A binder for this site on a SpoVG family protein from Eubacteriales has to satisfy different chemistries at once. A helix presents greasy side chains among polar ones, a strand offers backbone hydrogen bonds and positive charge, and the neighbouring loops are rich in acids. Our binder is a nanobody, numbered sequentially along its chain, as is the target. All structures and outcomes here come from computation, and no affinity has been measured.

Target sequence: MATTVAARIDRLNNDDSKTKAYATLTINDAFAIHGVRLIQGKNGLFASMPSRTVTNEQGETEYVPFANPITKEASDAVRTCLVNAYNEAVEAQSEFNDMLNSDIEEVPDEEEPLTQSM

Starting nanobody: QVQLVESGGGSVQAGGSLRLSCAASGVGSNYEAMGWFRQAPGKQREFVAAINVVKKRKYYADSVKGRFTITRDNAKNTMYLQMDSLKPEDTAVYYCNAKLYRSEDHYDYYWGQGTQVTVSS

Computed backbone of the complex, before any changes:
Amino acid sequence: MATTVAARIDRLNNDDSKTKAYATLTINDAFAIHGVRLIQGKNGLFASMPSRTVTNEQGETEYVPFANPITKEASDAVRTCLVNAYNEAVEAQSEFNDMLNSDIEEVPDEEEPLTQSM
Amino acid sequence: QVQLVESGGGSVQAGGSLRLSCAASGVGSNYEAMGWFRQAPGKQREFVAAINVVKKRKYYADSVKGRFTITRDNAKNTMYLQMDSLKPEDTAVYYCNAKLYRSEDHYDYYWGQGTQVTVSS
């Protein structure tokens, strides 16, 4: 059976950090991995799994993931679905901002007083 | 730490009504805007409705004007979408989202997990 993966963007960053998004990855419609990050690297975007840090024998910091794909097919599927979800979220974010900045006729918020000068 | 949770989805017959809720947790009062998007199978996610909290304005997609009403309860940090006169074309997963001010020139955008709405002929 092939492993199915799906991704949902929980948060988009809008700053200059290398972490572009936070996501939840769903495996076989049954397990979720929270705290997945989409990181801008030198060779493009890559997925960073939730991890712990350890110090190796040379005193260097290493990251040990709590969960990770273990086949090339699974790794490629995870990256593809995360990148696709990210691009879709960025497009929706742009549309949202365009709408909010437009001069299109709007209905005032219902919480706003309507009776000041009747 | 911010989470958006949608609820209220389900199945209805054409002409029926549903009310979606989006509850926000882990937030203060730094909302700039909140809204609803939807995505049908095989289609791009599309805008449905929004509230600009700063300008105190509401926005609707042309396809839902007159049928859908967005409201917000500031005390509960909850946004609602009342959907009336539902059509099969409204079948989609509905996502709430929020734009939060973080600092100068920086905003964070959050998305919920989605709730399924199915409208039968």

At the outset, the nanobody's framework, CDR1 and CDR2 cover the helix around target F96, M99 and L100, while CDR3 runs along the strand around target R11. Substitutions always refer to the binder.

## Trial 1: K58T/H106K

Applied to this binder, K58T/H106K is predicted to benefit binding. In CDR2, K58 had a backbone hydrogen bond with target V107 and a salt bridge with target E110, whereas threonine makes no lasting contact. In CDR3, H106 rested against target D15, and lysine only grazes N14 and D15. Positive charge may suit that acidic loop, but the contacts do not explain the gain. Both substitutions are carried forward.

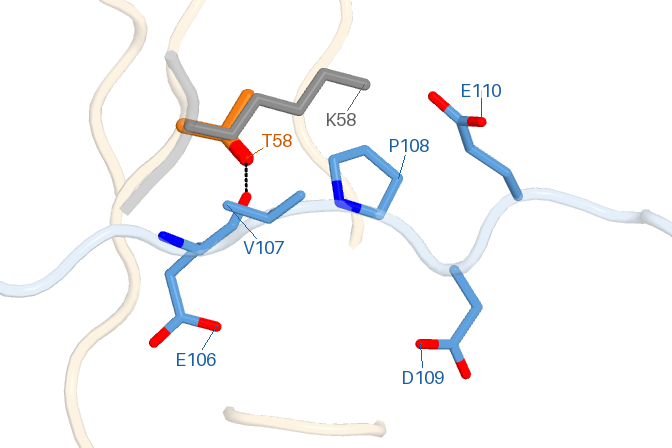
K58T near target V107, D109 and E110, with the old side chain gray, the new one orange and target residues blue. These views use one predicted model apiece and draw its polar contacts as dashes; only those that persist from model to model count as bonds in the text.

## Trial 2: T58Y/Y59I

T58Y/Y59I is expected to leave binding about as it is. Y58 reaches target V107. Next door in CDR2, isoleucine keeps the contacts of Y59 with target M99 and L100 but cannot hydrogen bond to the L100 backbone. That bond may be dispensable, or the new contact may compensate. The pair is set aside.

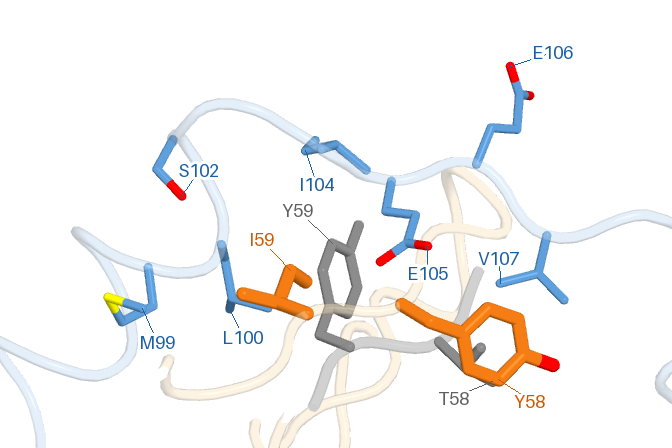
Y59I and T58Y near target M99, L100 and V107.

## Trial 3: D108R/Y110A

With D108R/Y110A present, the binder's predicted hold loosens sharply. Both CDR3 residues engaged target R11, D108 through a salt bridge and Y110 through packing and a hydrogen bond. The variant cannot be placed reliably, so its contacts are unknown. Bringing a positive charge toward R11 while removing the ring is a plausible cause. Neither is kept.

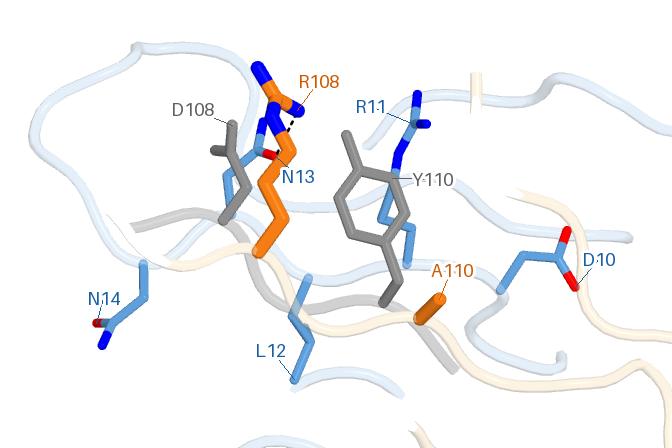
D108R and Y110A beside the target strand around R11.

## Trial 4: T58K/Y109Q

The T58K/Y109Q variant is predicted to bind about the same. K58 touches target V107. In CDR3, glutamine preserves the backbone bond to target L12 and the contact with Q93, but gives up the tyrosine's packing and hydrogen bond with target N97. Meanwhile, binder Y107 engages target N14 and Q93, perhaps offsetting the loss. The best design so far stands.

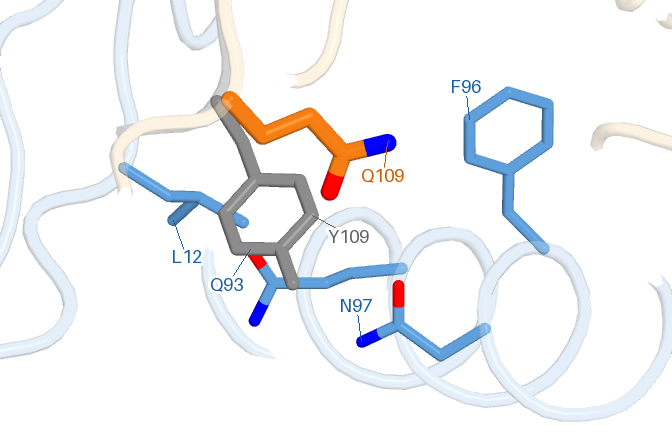
Y109Q near target L12, Q93, F96 and N97.

## Trial 5: R57K/N97S

In predicted binding, R57K/N97S is a step backward. CDR2 position 57 only brushes target D103 with either side chain, and CDR3 position 97 meets target F96 before and after. The smaller serine may cover the ring less well, though the contacts show no clear cause. Both are dropped.

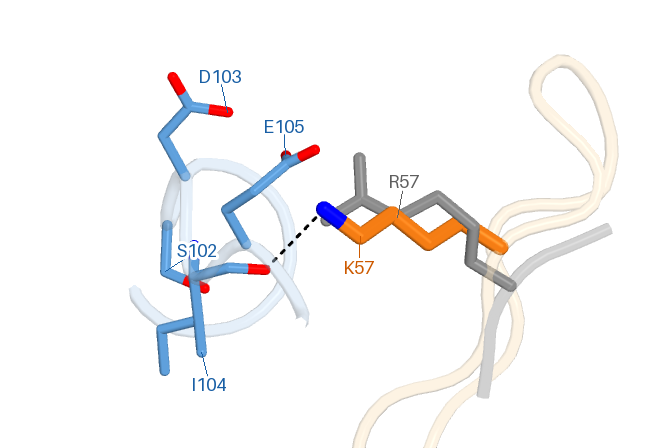
R57K near target S102, D103 and E105.

## Trial 6: N52D/K56R/Y109M

The computed effect of N52D/K56R/Y109M is improved engagement. In CDR2, D52 settles against target L100, which asparagine only skimmed, while position 56 remains out of steady contact. M109 keeps the bond to target L12 and the contact with Q93, and trades target N97 for F96, a good partner for a flexible, nonpolar chain.

Nearby, binder Y107 gains packing and a backbone bond with target N14, and K106 meets target D15. The credit cannot be divided, and all three substitutions are carried forward.

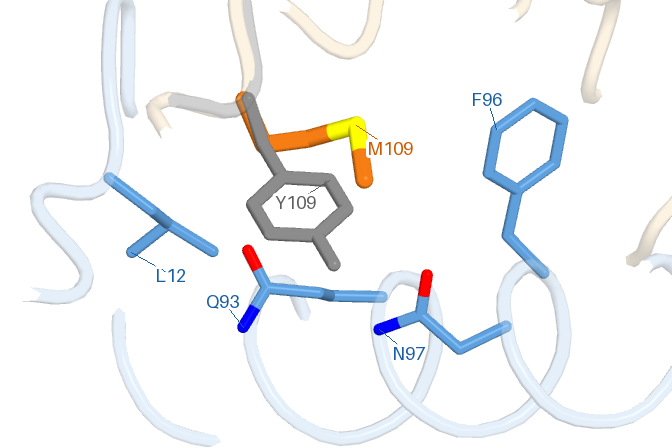
Y109M near target L12, Q93, F96 and N97.

## Trial 7: S103G/M109Y

S103G/M109Y is predicted to be strongly detrimental. CDR3 position 103 has no stable contact either way. Y109 regains its hydrogen bond to target N97 but leaves F96. Binder F47 also loses target F96, and binder Y107 stops packing against target N14 and Q93. The larger ring may crowd Y107, and glycine may loosen the loop. Neither is adopted.

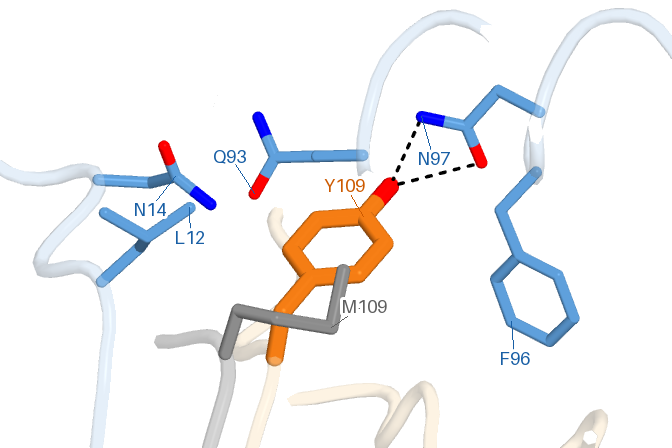
M109Y near target N14, Q93, F96 and N97.

## Trial 8: R102M/Y107S

R102M/Y107S is expected to weaken binding greatly. In CDR3, methionine forfeits the salt bridge of R102 with target D15 and merely grazes R11. Serine retains a backbone hydrogen bond to target N14, but loses the ring's packing against N14 and Q93 and its hydrogen bond to target N97. Either loss could be responsible, and both substitutions are discarded.

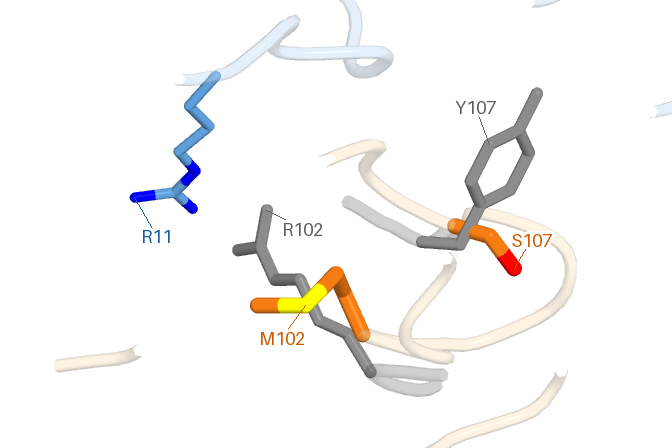
Y107S and R102M with target R11, the old binder laid onto the new pose.

## Trial 9: R102K/D108L

Provided R102K/D108L is present, the modelled hold tightens. Lysine preserves the salt bridge with target D15. D108 lay against target R11, and leucine extends that contact to N13. The hydrocarbon stretch of an arginine can accommodate a nonpolar neighbour, which may help here, although neither change is tested alone. Both are carried forward.

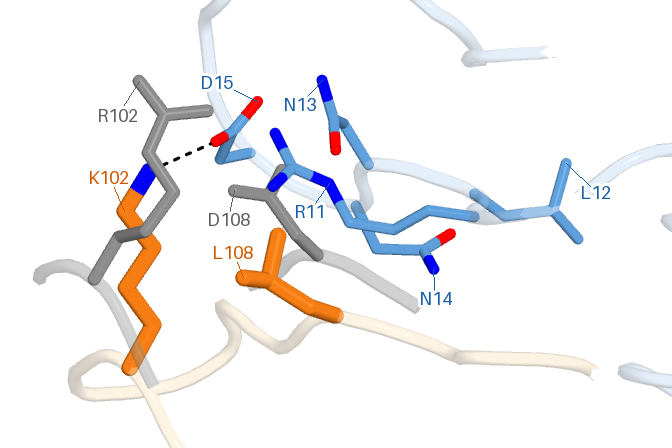
D108L and R102K near target R11, N13 and D15.

## Trial 10: D52S/L108D

The D52S/L108D variant binds about equally well in the prediction. Serine nearly loses touch with target L100. D108 forms a salt bridge with target R11, but leaves N13 and sits near the like charge of D15. The pose shifts, and binder K55 and R57 pair with target D103. Gains and losses may cancel, and the best design so far is unchanged.

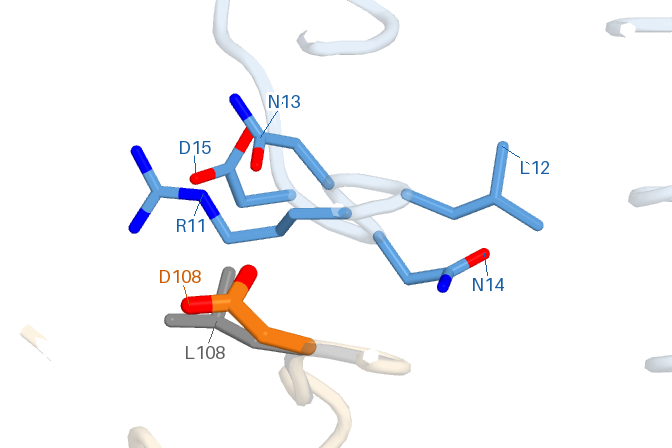
L108D near target R11, N13 and D15.

## Trial 11: Y59F/D105E/Y110Q

For predicted binding, Y59F/D105E/Y110Q is a large step backward. F59 keeps target M99 but loses L100 and E105. CDR3 position 105 gives up a faint contact with target N14. Q110 still lies against target R11, without the hydrogen bond, and the pose moves.

Since I59 also lacked a hydroxyl and was tolerated, that loss alone is an unconvincing explanation. As in trial 3, replacing Y110 is a suspect. None is kept.

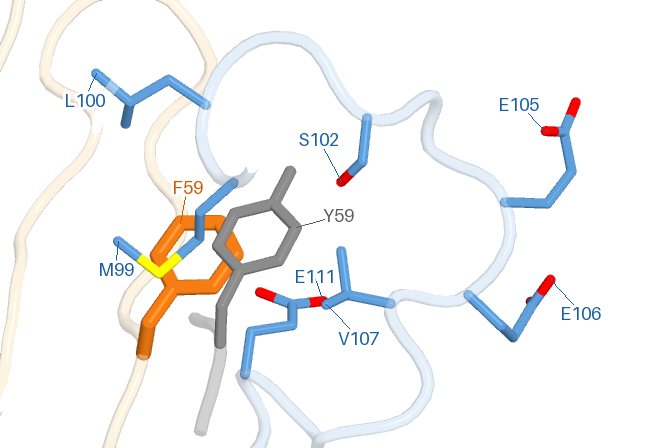
Y59F near target M99, L100 and E105.

## Trial 12: N97F/K106Y/L108I

The modelled effect of N97F/K106Y/L108I is much reduced engagement. Y106 replaces the lysine's salt bridge to target D16 with a hydrogen bond, and I108 loses target N13. F97 still meets target F96, but the pose shifts, separating binder A33, F47 and M109 from target L100, E95 and F96, respectively. Extra bulk at 97 may be prying the surfaces apart. All three are dropped.

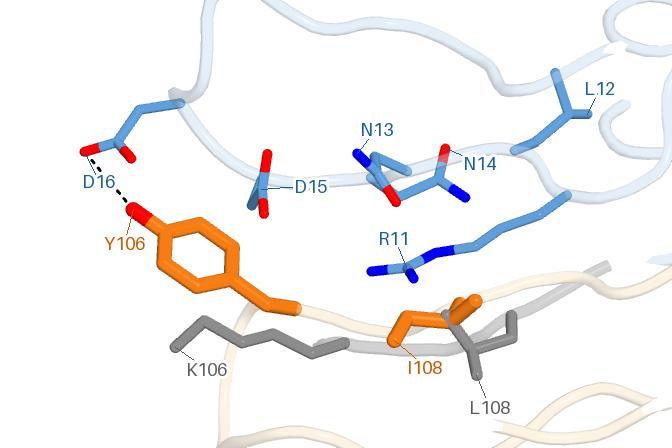
K106Y and L108I near target R11, N13, D15 and D16.

## Trial 13: R57H/N97I

Applied to this binder, R57H/N97I is predicted to be neutral. Histidine rests against target D103, where arginine only skimmed the loop around E106. Isoleucine maintains the contact with target F96, suggesting that size matters more than polarity at binder position 97. The pair is not retained.

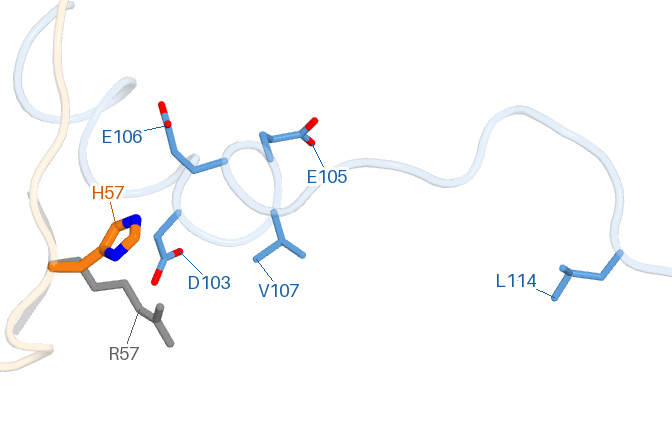
R57H near target D103, E105 and E106.

## Trial 14: A33L/N97G

A33L/N97G is expected to weaken binding substantially. In CDR1, A33 touched target F96 and L100, while leucine reaches only L100. Glycine at 97 loses F96 too. Despite new contacts elsewhere, binder D52 leaves target L100 and Y110 loses its hydrogen bond to target R11. A poorer fit around F96 is a likely cause. Both are discarded.

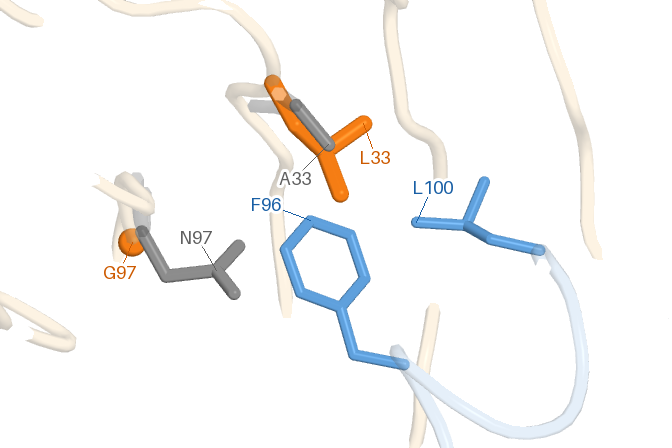
A33L and N97G beside target F96 and L100.

## Trial 15: D52N/M109Y

With D52N/M109Y in place, the predicted hold loosens. Asparagine retreats from target L100. Y109 exchanges target F96 for contacts that include N14 and N97, and the pose shifts. Binder Y107 loses its packing against target N14 and Q93 and its hydrogen bond to N97, so the tyrosines appear to compete for space. The best design so far stands.

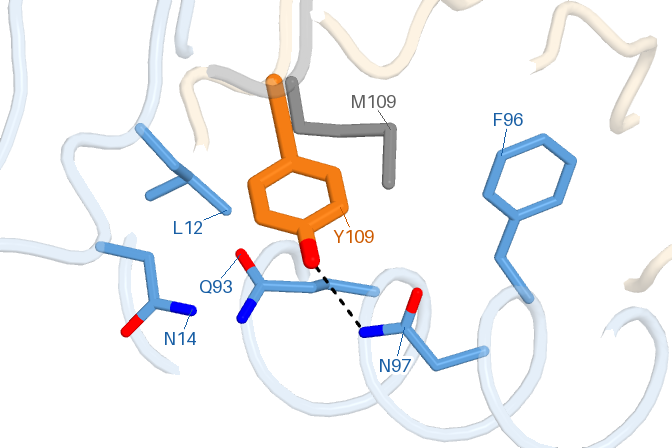
M109Y among target L12, N14, Q93, F96 and N97.

## Trial 16: D105G/M109Y

The D105G/M109Y variant is predicted to bind far worse. Position 105 only brushes target N14, before and after. Y109 again gives up target F96 and binder Y107 loses its packing, while binder N97 also leaves F96. The recurring pattern points to M109Y, though it always arrives with another change. Neither substitution is kept.

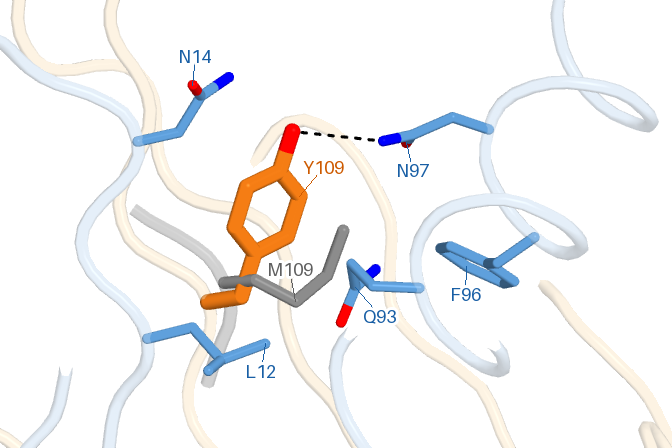
M109Y beside target L12, N14, Q93, F96 and N97.

## Trial 17: T58N/Y59R/K99R

In computed binding, T58N/Y59R/K99R is neither a gain nor a loss. Position 58 goes from faint contacts to no steady ones. R59 trades the ring's packing for hydrogen bonds to the backbone of target M99, L100 and S102, where a helix end can welcome positive charge. In CDR3, R99 keeps the lysine's hydrogen bond to target N97. The substitutions are set aside.

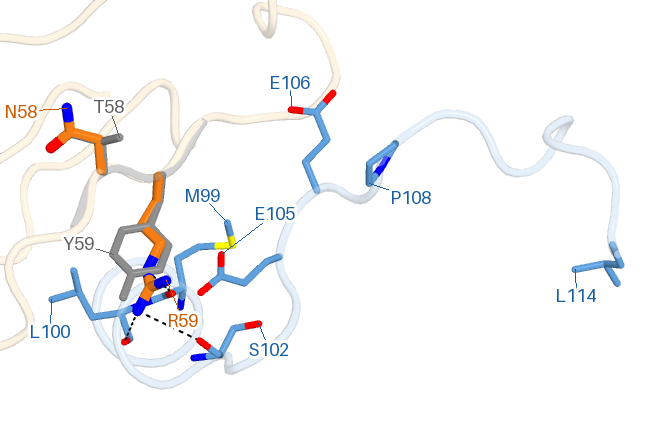
Y59R and T58N near target M99, L100 and S102.

## What this target wants

The best design overall comes from trial 9 and carries N52D/K56R/K58T/R102K/H106K/D108L/Y109M. It is predicted to bind far better than the start, with a confidently modelled interface.

Final nanobody: QVQLVESGGGSVQAGGSLRLSCAASGVGSNYEAMGWFRQAPGKQREFVAAIDVVKRRTYYADSVKGRFTITRDNAKNTMYLQMDSLKPEDTAVYYCNAKLYKSEDKYLMYWGQGTQVTVSS

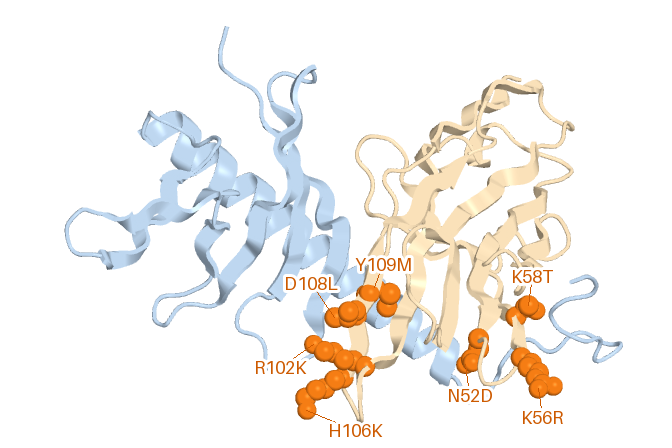
The final complex, with the target pale blue, the binder pale orange and side chains that differ from the start as orange spheres.

Because substitutions came in groups, preferences at single positions are inferences. On the helix, the predictions favor a snug enclosure of target F96 by binder A33, F37, F47, A50 and M109, with a medium-sized residue such as asparagine or isoleucine at 97. Binder D52 and Y59 cover target L100, although isoleucine and arginine also appear tolerated at 59.

Along the strand, they favor backbone pairing of binder 107, 109 and 111 with target N14, L12 and D10. Tyrosines suit 107 and 110, and flexible methionine at 109 seems to leave Y107 room. Position 108 accepts leucine or aspartate beside target R11, while positive side chains at 102 and 106 complement target D15 and D16.

The predictions argue against arginine at 108, extra bulk at 33, very small or aromatic residues at 97, a return to tyrosine at 109, and removal of the charge at 102 or the rings at 107 and 110.